# Editing a minibinder against Gar1

The target was the H/ACA RNA-protein complex protein Gar1 from Nitrososphaerota.

Target sequence: MTCMSSARRRLKRLGKVRGIVERSLILEGEMIPELGEKVYDSKMSEVGRVLSVFGPTNRFFIEVSLSRDARYEEGTPLYILEEKRGRRDTRRSSR

Starting binder: GLSEEQIDRIIENYAKELYEEFGDDAEEYEEELKELIEEFKERQKKLYKFIKKLDEGFPSEEEFLADHIFSEETLFRLFEEFLEEQQ

Backbone model:
Amino acid sequence: MTCMSSARRRLKRLGKVRGIVERSLILEGEMIPELGEKVYDSKMSEVGRVLSVFGPTNRFFIEVSLSRDARYEEGTPLYILEEKRGRRDTRRSSR
Amino acid sequence: GLSEEQIDRIIENYAKELYEEFGDDAEEYEEELKELIEEFKERQKKLYKFIKKLDEGFPSEEEFLADHIFSEETLFRLFEEFLEEQQ
Repeated sequence: MTCMSSARRRLKRLGKVRGIVERSLILEGEMIPELGEKVYDSKMSEVGRVLSVFGPTNRFFIEVSLSRDARYEEGTPLYILEEKRGRRDTRRSSR
Repeated sequence: GLSEEQIDRIIENYAKELYEEFGDDAEEYEEELKELIEEFKERQKKLYKFIKKLDEGFPSEEEFLADHIFSEETLFRLFEEFLEEQQ
């Protein structure tokens, strides 16, 4: 009998640190996140949350509000967790 | 480049949509909403100054404005959170 676990969380690359403005890290974006998504470093430590996405679509930036007094060097990759429940979209979306 | 006055107008347009979306709640908390909008404008100007300092080409002012990746949703969400705190 195979025991299923909830270890399906995956780090997905969000972008790289370009600098800081006040209390926000500014990332050069590699994907467009949802506002409010939690952002993590490569050690799965929570860095903060997405506040905004700005700039041109072919070279956009992501503002991440820091949840703690942490520092990251320019070029450091940051991530989001892929949190979809189940990997199958079986909702009765008849809309 | 995009001037601070143009950023102000963009945010004022978002504020007009906010008043239409939230109606009486926006009127009831007009003073607090004005403070939120002013803080938001200042933040957007700082972010824009940051991207202007990058030593790389950026699209024209018109392309930047038309992209709508400007933080309209963030402003709306901030006011929604404020309203929830009033309950």

All structures and binding outcomes here were computed rather than measured.

## Trial 1: L54E+H68V

For binding to the target, L54E+H68V was predicted to be about neutral. Leu54, in the binder's helix 2, had rested against target Arg18 and Phe61. Glutamate formed a salt bridge with Arg18 but also sat near the like charge of target Glu74, so gain and cost may have cancelled. Binder Val68 only grazed target Gly55 and Pro56. The starting design remained the template, the best design so far and the base for further edits.

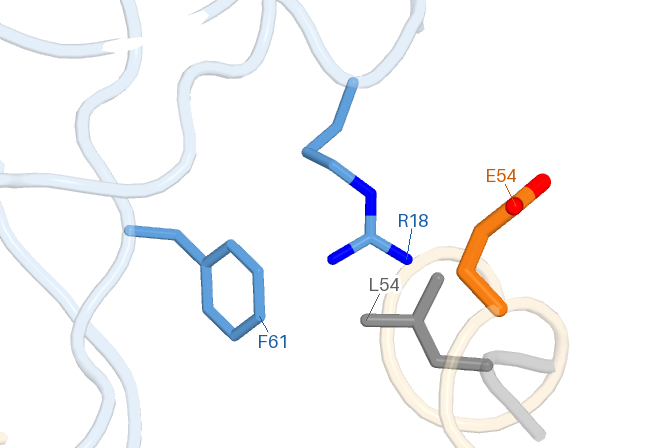
L54E beside target Arg18 and Phe61, with the old side chain gray, the new one orange and target residues blue. Only one of the repeated predictions is pictured each time, with dashes for its possible hydrogen bonds; a bond that most other predictions lack is treated as absent in the text.

## Trial 2: L47Y+F50N+I51G+I69Q

The prediction was that L47Y+F50N+I51G+I69Q greatly weakened binding. The binder's Leu47, Phe50 and Ile51 had together covered target Val21, Ile26, Phe54 and Phe61, while its Ile69 met target Val53 and Thr57. The variant could not be placed reliably. Disrupting so much hydrophobic contact was a likely cause, though no single edit could be blamed.

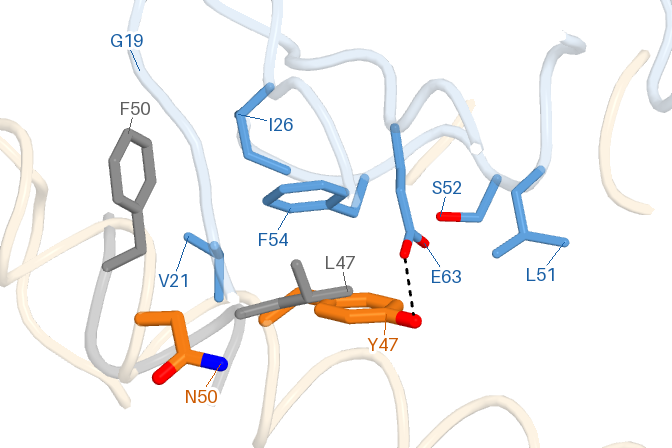
L47Y and F50N with target Val21, Ile26, Phe54 and Glu63.

## Trial 3: K46F+L47R+T74L+R77T

Variant K46F+L47R+T74L+R77T had much lower predicted affinity than the template. It removed binder Lys46's salt bridge to target Glu22 and put a long, charged side chain where Leu47 had met target Val21 and Phe54. It also replaced Thr74 and Arg77 in helix 4, both hydrogen bonded to the target's backbone. Without a trustworthy model of the complex, the costs could not be separated.

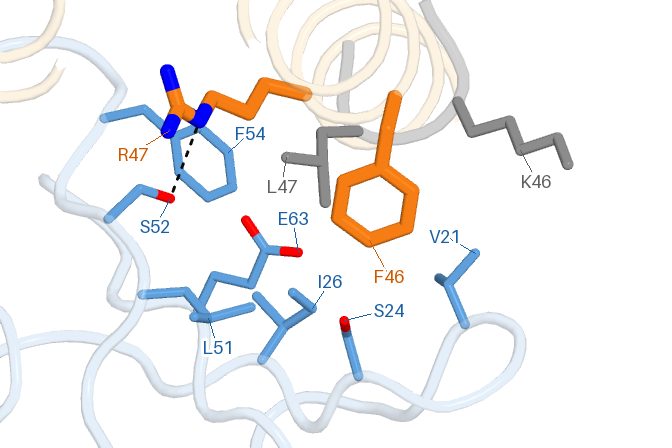
L47R and K46F with target Val21, Ile26, Phe54 and Glu63.

## Trial 4: F70L+F76R

F70L+F76R was computed to benefit binding. In the binder's helix 4, Phe70 had only brushed target Val53, whereas leucine settled against it. Binder Asp67 also gained a hydrogen bond to target Thr57. Binder position 76 had no lasting contact before or after, so a better fit of the smaller leucine seemed the likelier explanation, although it was not tested alone. Both edits entered the template.

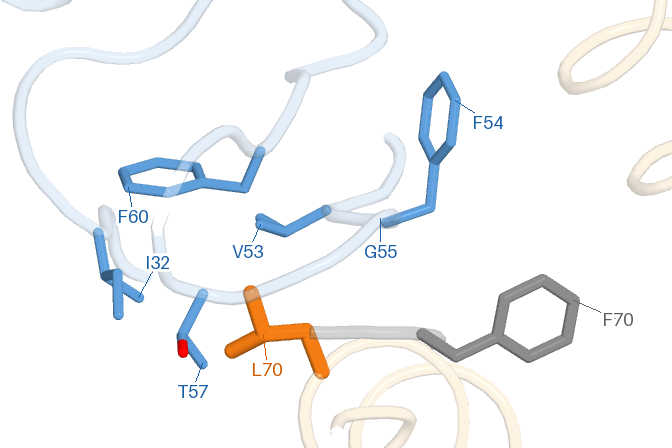
F70L near target Val53, Thr57 and Phe60, with the old binder superimposed on the new pose.

## Trial 5: D67L+T74I

D67L+T74I was expected to weaken binding sharply. Asp67, in a binder loop, had hydrogen bonded to target Thr57, including its backbone, and binder Thr74 had leaned on target Ser52. No dependable pose emerged. A leucine side chain cannot form hydrogen bonds, which may have loosened the loop's hold.

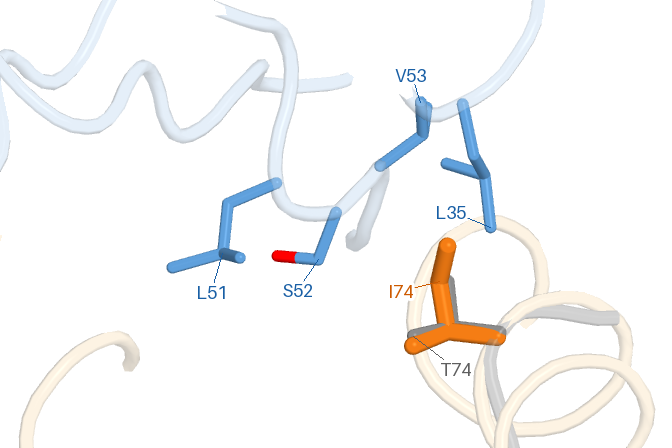
T74I near target Leu35, Ser52 and Val53, with the variant overlaid on the earlier pose.

## Trial 6: K46L+L47R+D55S+F58R

Modelled affinity for K46L+L47R+D55S+F58R fell far below the template's. The edits again removed the charge paired with target Glu22 and put arginine at binder position 47. Binder Phe58 had lain against target Arg59, where another arginine could be repelled, while binder Asp55 had no regular partner. These were only possible explanations, because the variant's placement was uncertain.

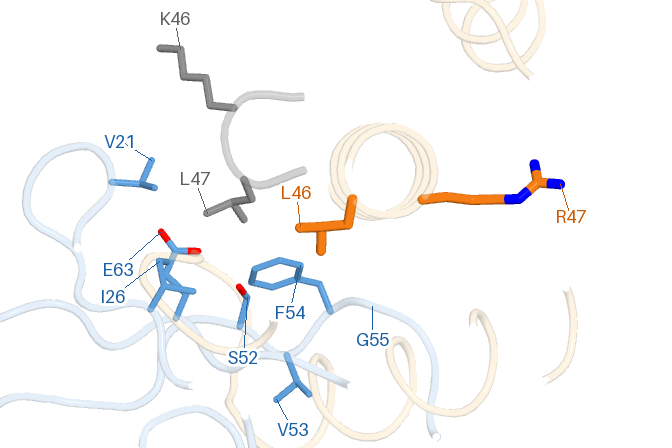
L47R and K46L near target Val21, Phe54 and Glu63, with the variant overlaid on the earlier pose.

## Trial 7: F50L+D67N

For binding, F50L+D67N was predicted to be highly detrimental. Binder Phe50 had spread across target Arg18, Gly19, Val21 and Ile26, a surface leucine would probably cover less well. Asparagine at binder position 67 kept aspartate's size but swapped a hydrogen bond acceptor for a donor beside target Thr57. Either change could explain why no convincing complex formed in the model.

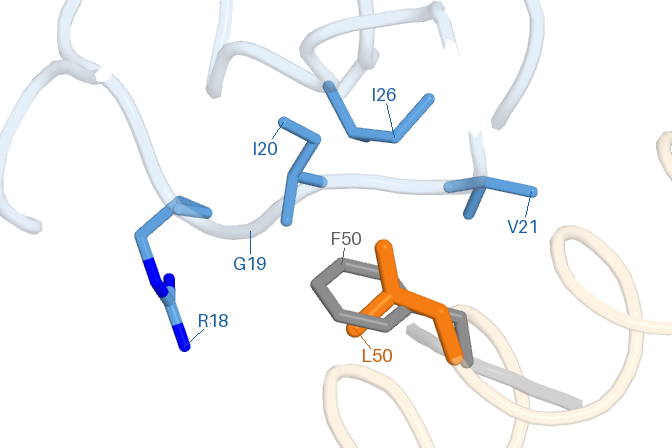
F50L with target Arg18, Gly19, Val21 and Ile26.

## Trial 8: L47P+L70K

The calculations suggested that L47P+L70K severely weakened binding. Proline lacks the backbone hydrogen that a helix needs and may have distorted the binder's helix 2. Lysine brought a charge to the spot where binder Leu70 had met the nonpolar target Val53. The resulting pose was too uncertain to interpret.

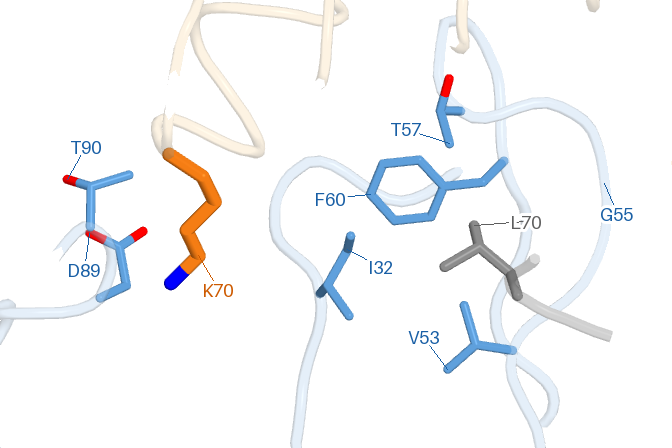
L70K near target Ile32, Val53 and Phe60, with the variant overlaid on the earlier pose.

## Trial 9: L47R+F64N

Variant L47R+F64N had far lower computed affinity than the template. Phe64, in the binder's helix 3, had covered target Gly55 and Pro56, and asparagine offered much less nonpolar surface. As with the earlier Arg47 variants, no reliable pose emerged. Arginine may have been too long for the site beside target Val21 and Phe54, but it had always come with other edits.

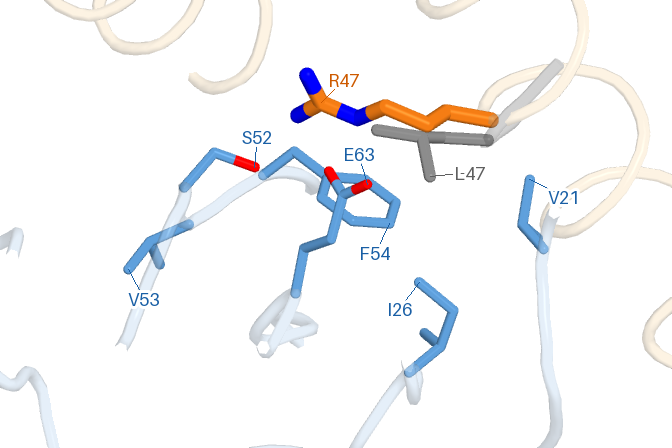
L47R with target Val21, Ile26, Phe54 and Glu63.

## Trial 10: L47N+E73Y+L78M+E81K

L47N+E73Y+L78M+E81K was beneficial for predicted binding. Binder Asn47 gave up leucine's contact with target Val21, stayed against target Phe54 and hydrogen bonded to target Glu63. A compact amide plausibly suited this partly polar site. In the binder's helix 4, Tyr73 now skimmed target Ile32, while Met78 and Lys81 just reached target Leu35. No edit could take sole credit, and all four were carried forward.

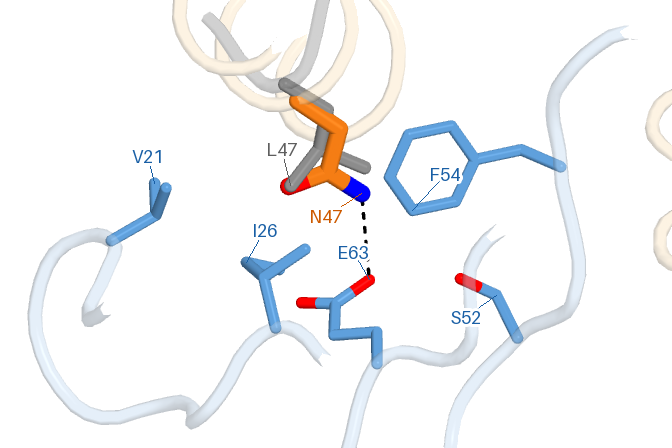
L47N with target Val21, Phe54 and Glu63.

## Trial 11: N47Y+F58Y

The prediction was that N47Y+F58Y weakened binding considerably. Binder Tyr47 retained the contact with target Phe54 and the hydrogen bond to target Glu63, and also reached target Ser52. Binder Tyr58 kept phenylalanine's partners and added a hydrogen bond to the backbone of target Arg59. The contacts did not explain the loss.

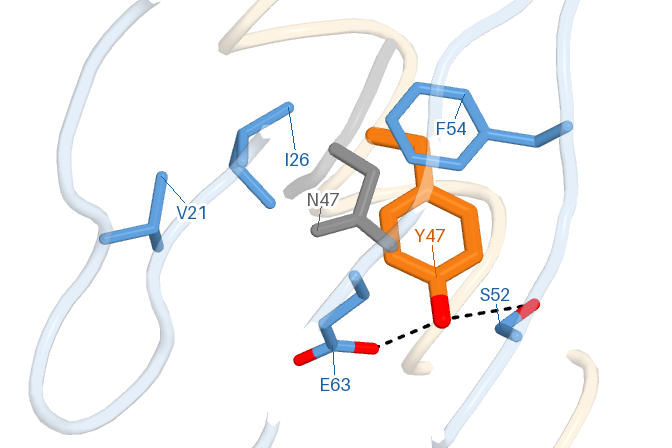
N47Y with target Ser52, Phe54 and Glu63.

## Trial 12: L18F+D67N

Against the template, L18F+D67N had much lower modelled affinity. Position 18, in the binder's helix 1, stayed off the interface. Binder Asn67 hydrogen bonded to the backbone of target Gly55 instead of to Thr57, and binder Tyr48 lost its hold on target Phe54 and Gly55. New contacts from binder Asn47 and Ala66 apparently did not compensate. Together with trials 5 and 7, this suggested a preference for aspartate.

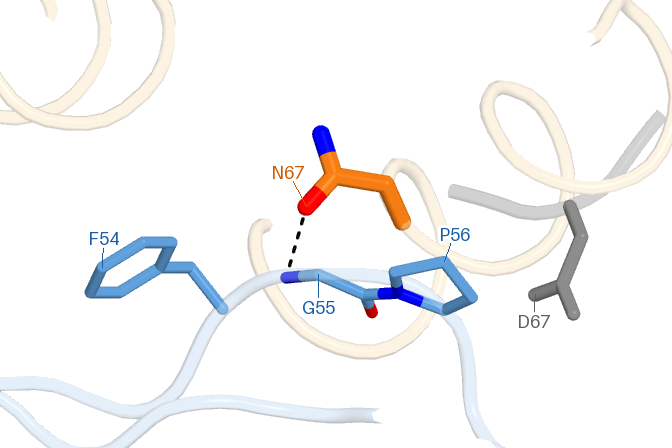
D67N near target Phe54, Gly55 and Pro56, with the old binder superimposed on the new pose.

## Trial 13: K34R+L54K

For binding to the target, K34R+L54K was computed to be beneficial. Binder Lys54 traded leucine's contact with target Arg18 for a salt bridge to target Glu74, and neighboring binder Asp55 paired with Arg18. This matching of charges probably helped, whereas the glutamate of trial 1 had faced a like charge in Glu74. Binder position 34 had no persistent target contact, though an indirect effect remained possible. Both edits joined the template.

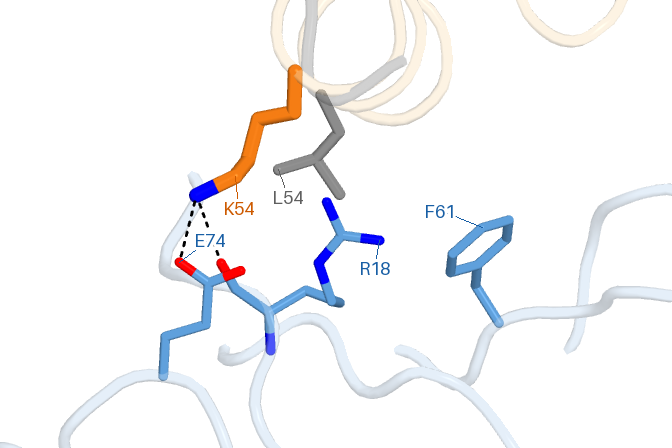
L54K with target Arg18, Phe61 and Glu74.

## Trial 14: Q44E+F50V

Q44E+F50V was expected to weaken binding greatly. Binder Val50 still met target Val21 but no longer reached Arg18, Gly19 or Ile26. The salt bridge from binder Asp55 to target Arg18 also went, as did binder Pro59's contact with target Pro56. Binder position 44 was marginal to the interface either way, so the missing ring was the stronger suspect.

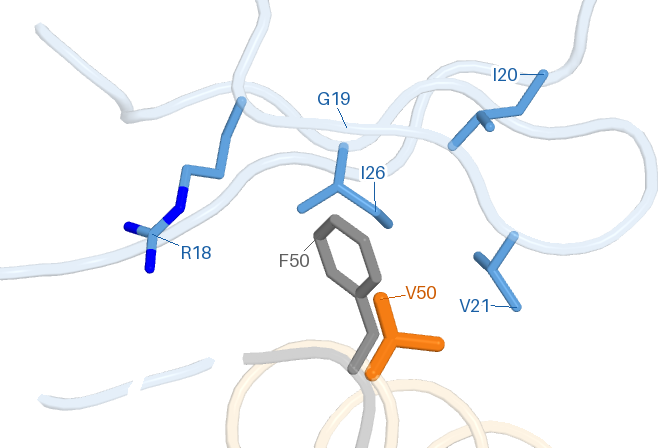
F50V with target Arg18, Gly19, Val21 and Ile26.

## Trial 15: F58L+R77Q

Variant F58L+R77Q showed far lower predicted affinity than the template. The binder's loop residue Phe58 had nestled among target Pro56, Arg59 and Phe61, and leucine held none of them steadily. Binder Gln77 stayed against target Leu35 and hydrogen bonded to its backbone, so the visible damage lay at position 58.

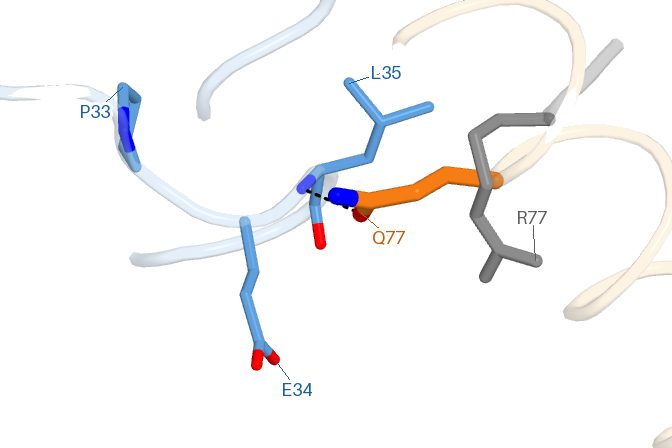
R77Q with target Pro33, Glu34 and Leu35.

## Trial 16: K45R+F58L

K45R+F58L was detrimental to modelled binding. Binder position 45 stayed clear of the target, Leu58 kept only target Phe61, and binder Arg43 lost contact with target Leu51. This again suggested that leucine could not replace the ring, although the milder loss than in trial 15 implied that the accompanying edits mattered too.

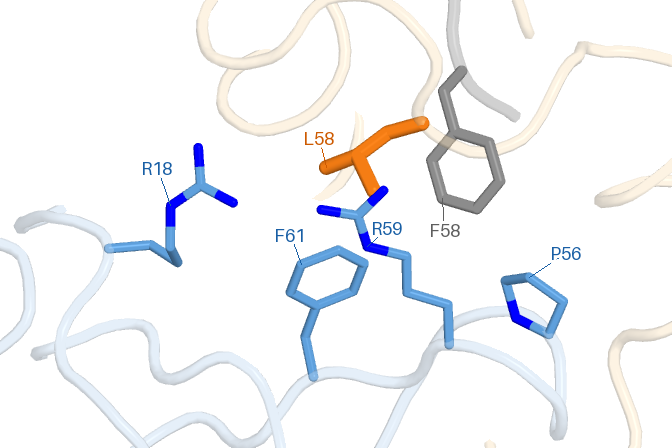
F58L with target Pro56, Arg59 and Phe61.

## Trial 17: R43V+Y48I+I51Y+Y73L

The calculations indicated that R43V+Y48I+I51Y+Y73L weakened binding drastically. Valine could not reproduce binder Arg43's salt bridge to target Glu63, and isoleucine lacked the hydroxyl of binder Tyr48, which had bonded to target Gly55's backbone. Binder Tyr51 may have crowded target Phe54 and Phe61, while binder Tyr73 had made only glancing contacts. There was no credible pose to distinguish these effects.

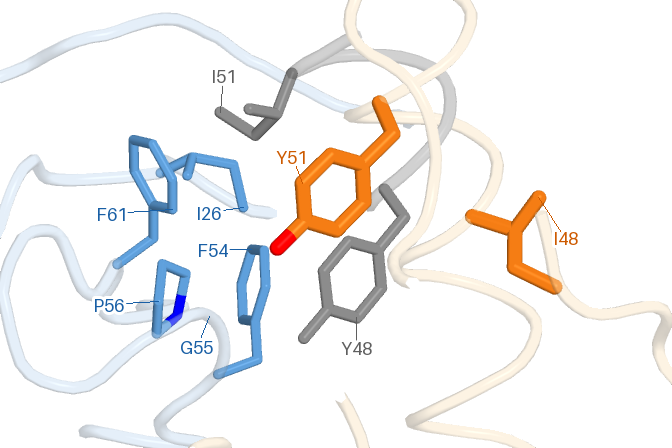
I51Y and Y48I with target Phe54, Gly55 and Phe61.

## The final design and what Gar1 wants

The best design came from trial 13 and carried K34R+L47N+L54K+F70L+E73Y+F76R+L78M+E81K. It was predicted to bind far better than the start, with a confidently modelled interface.

Final binder: GLSEEQIDRIIENYAKELYEEFGDDAEEYEEELRELIEEFKERQKKNYKFIKKKDEGFPSEEEFLADHILSEYTLRRMFEKFLEEQQ

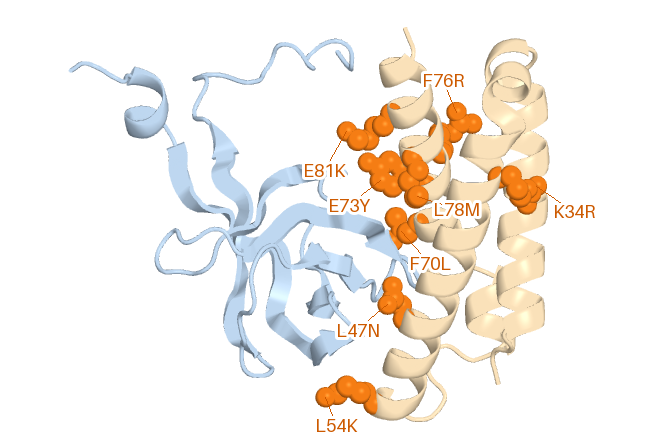
The final complex, with the target pale blue, the binder pale orange and side chains that differ from the start as orange spheres.

The predictions favored a hydrophobic center: binder Phe50 across target Arg18, Val21 and Ile26, binder Ile51 against target Phe54 and Phe61, and binder Phe58 among target Pro56, Arg59 and Phe61. In helix 4, they favored leucine at position 70, beside target Val53 and Phe60, with binder Thr74 and Arg77 retained against target Leu35.

Around that center, they favored well-matched polar groups. The binder's Asn47, Tyr48 and Asp67 hydrogen bonded to target Glu63, Gly55 and Thr57, respectively. Its Arg43, Lys46 and Lys54 paired with target Glu63, Glu22 and Glu74, and its Asp55 with target Arg18 and Arg59.

They disfavored binders that shrank Phe50 or Phe58, replaced Asp67, put lysine at position 70, or put arginine, tyrosine or proline at position 47. Because every trial combined edits, each of these preferences remained an inference.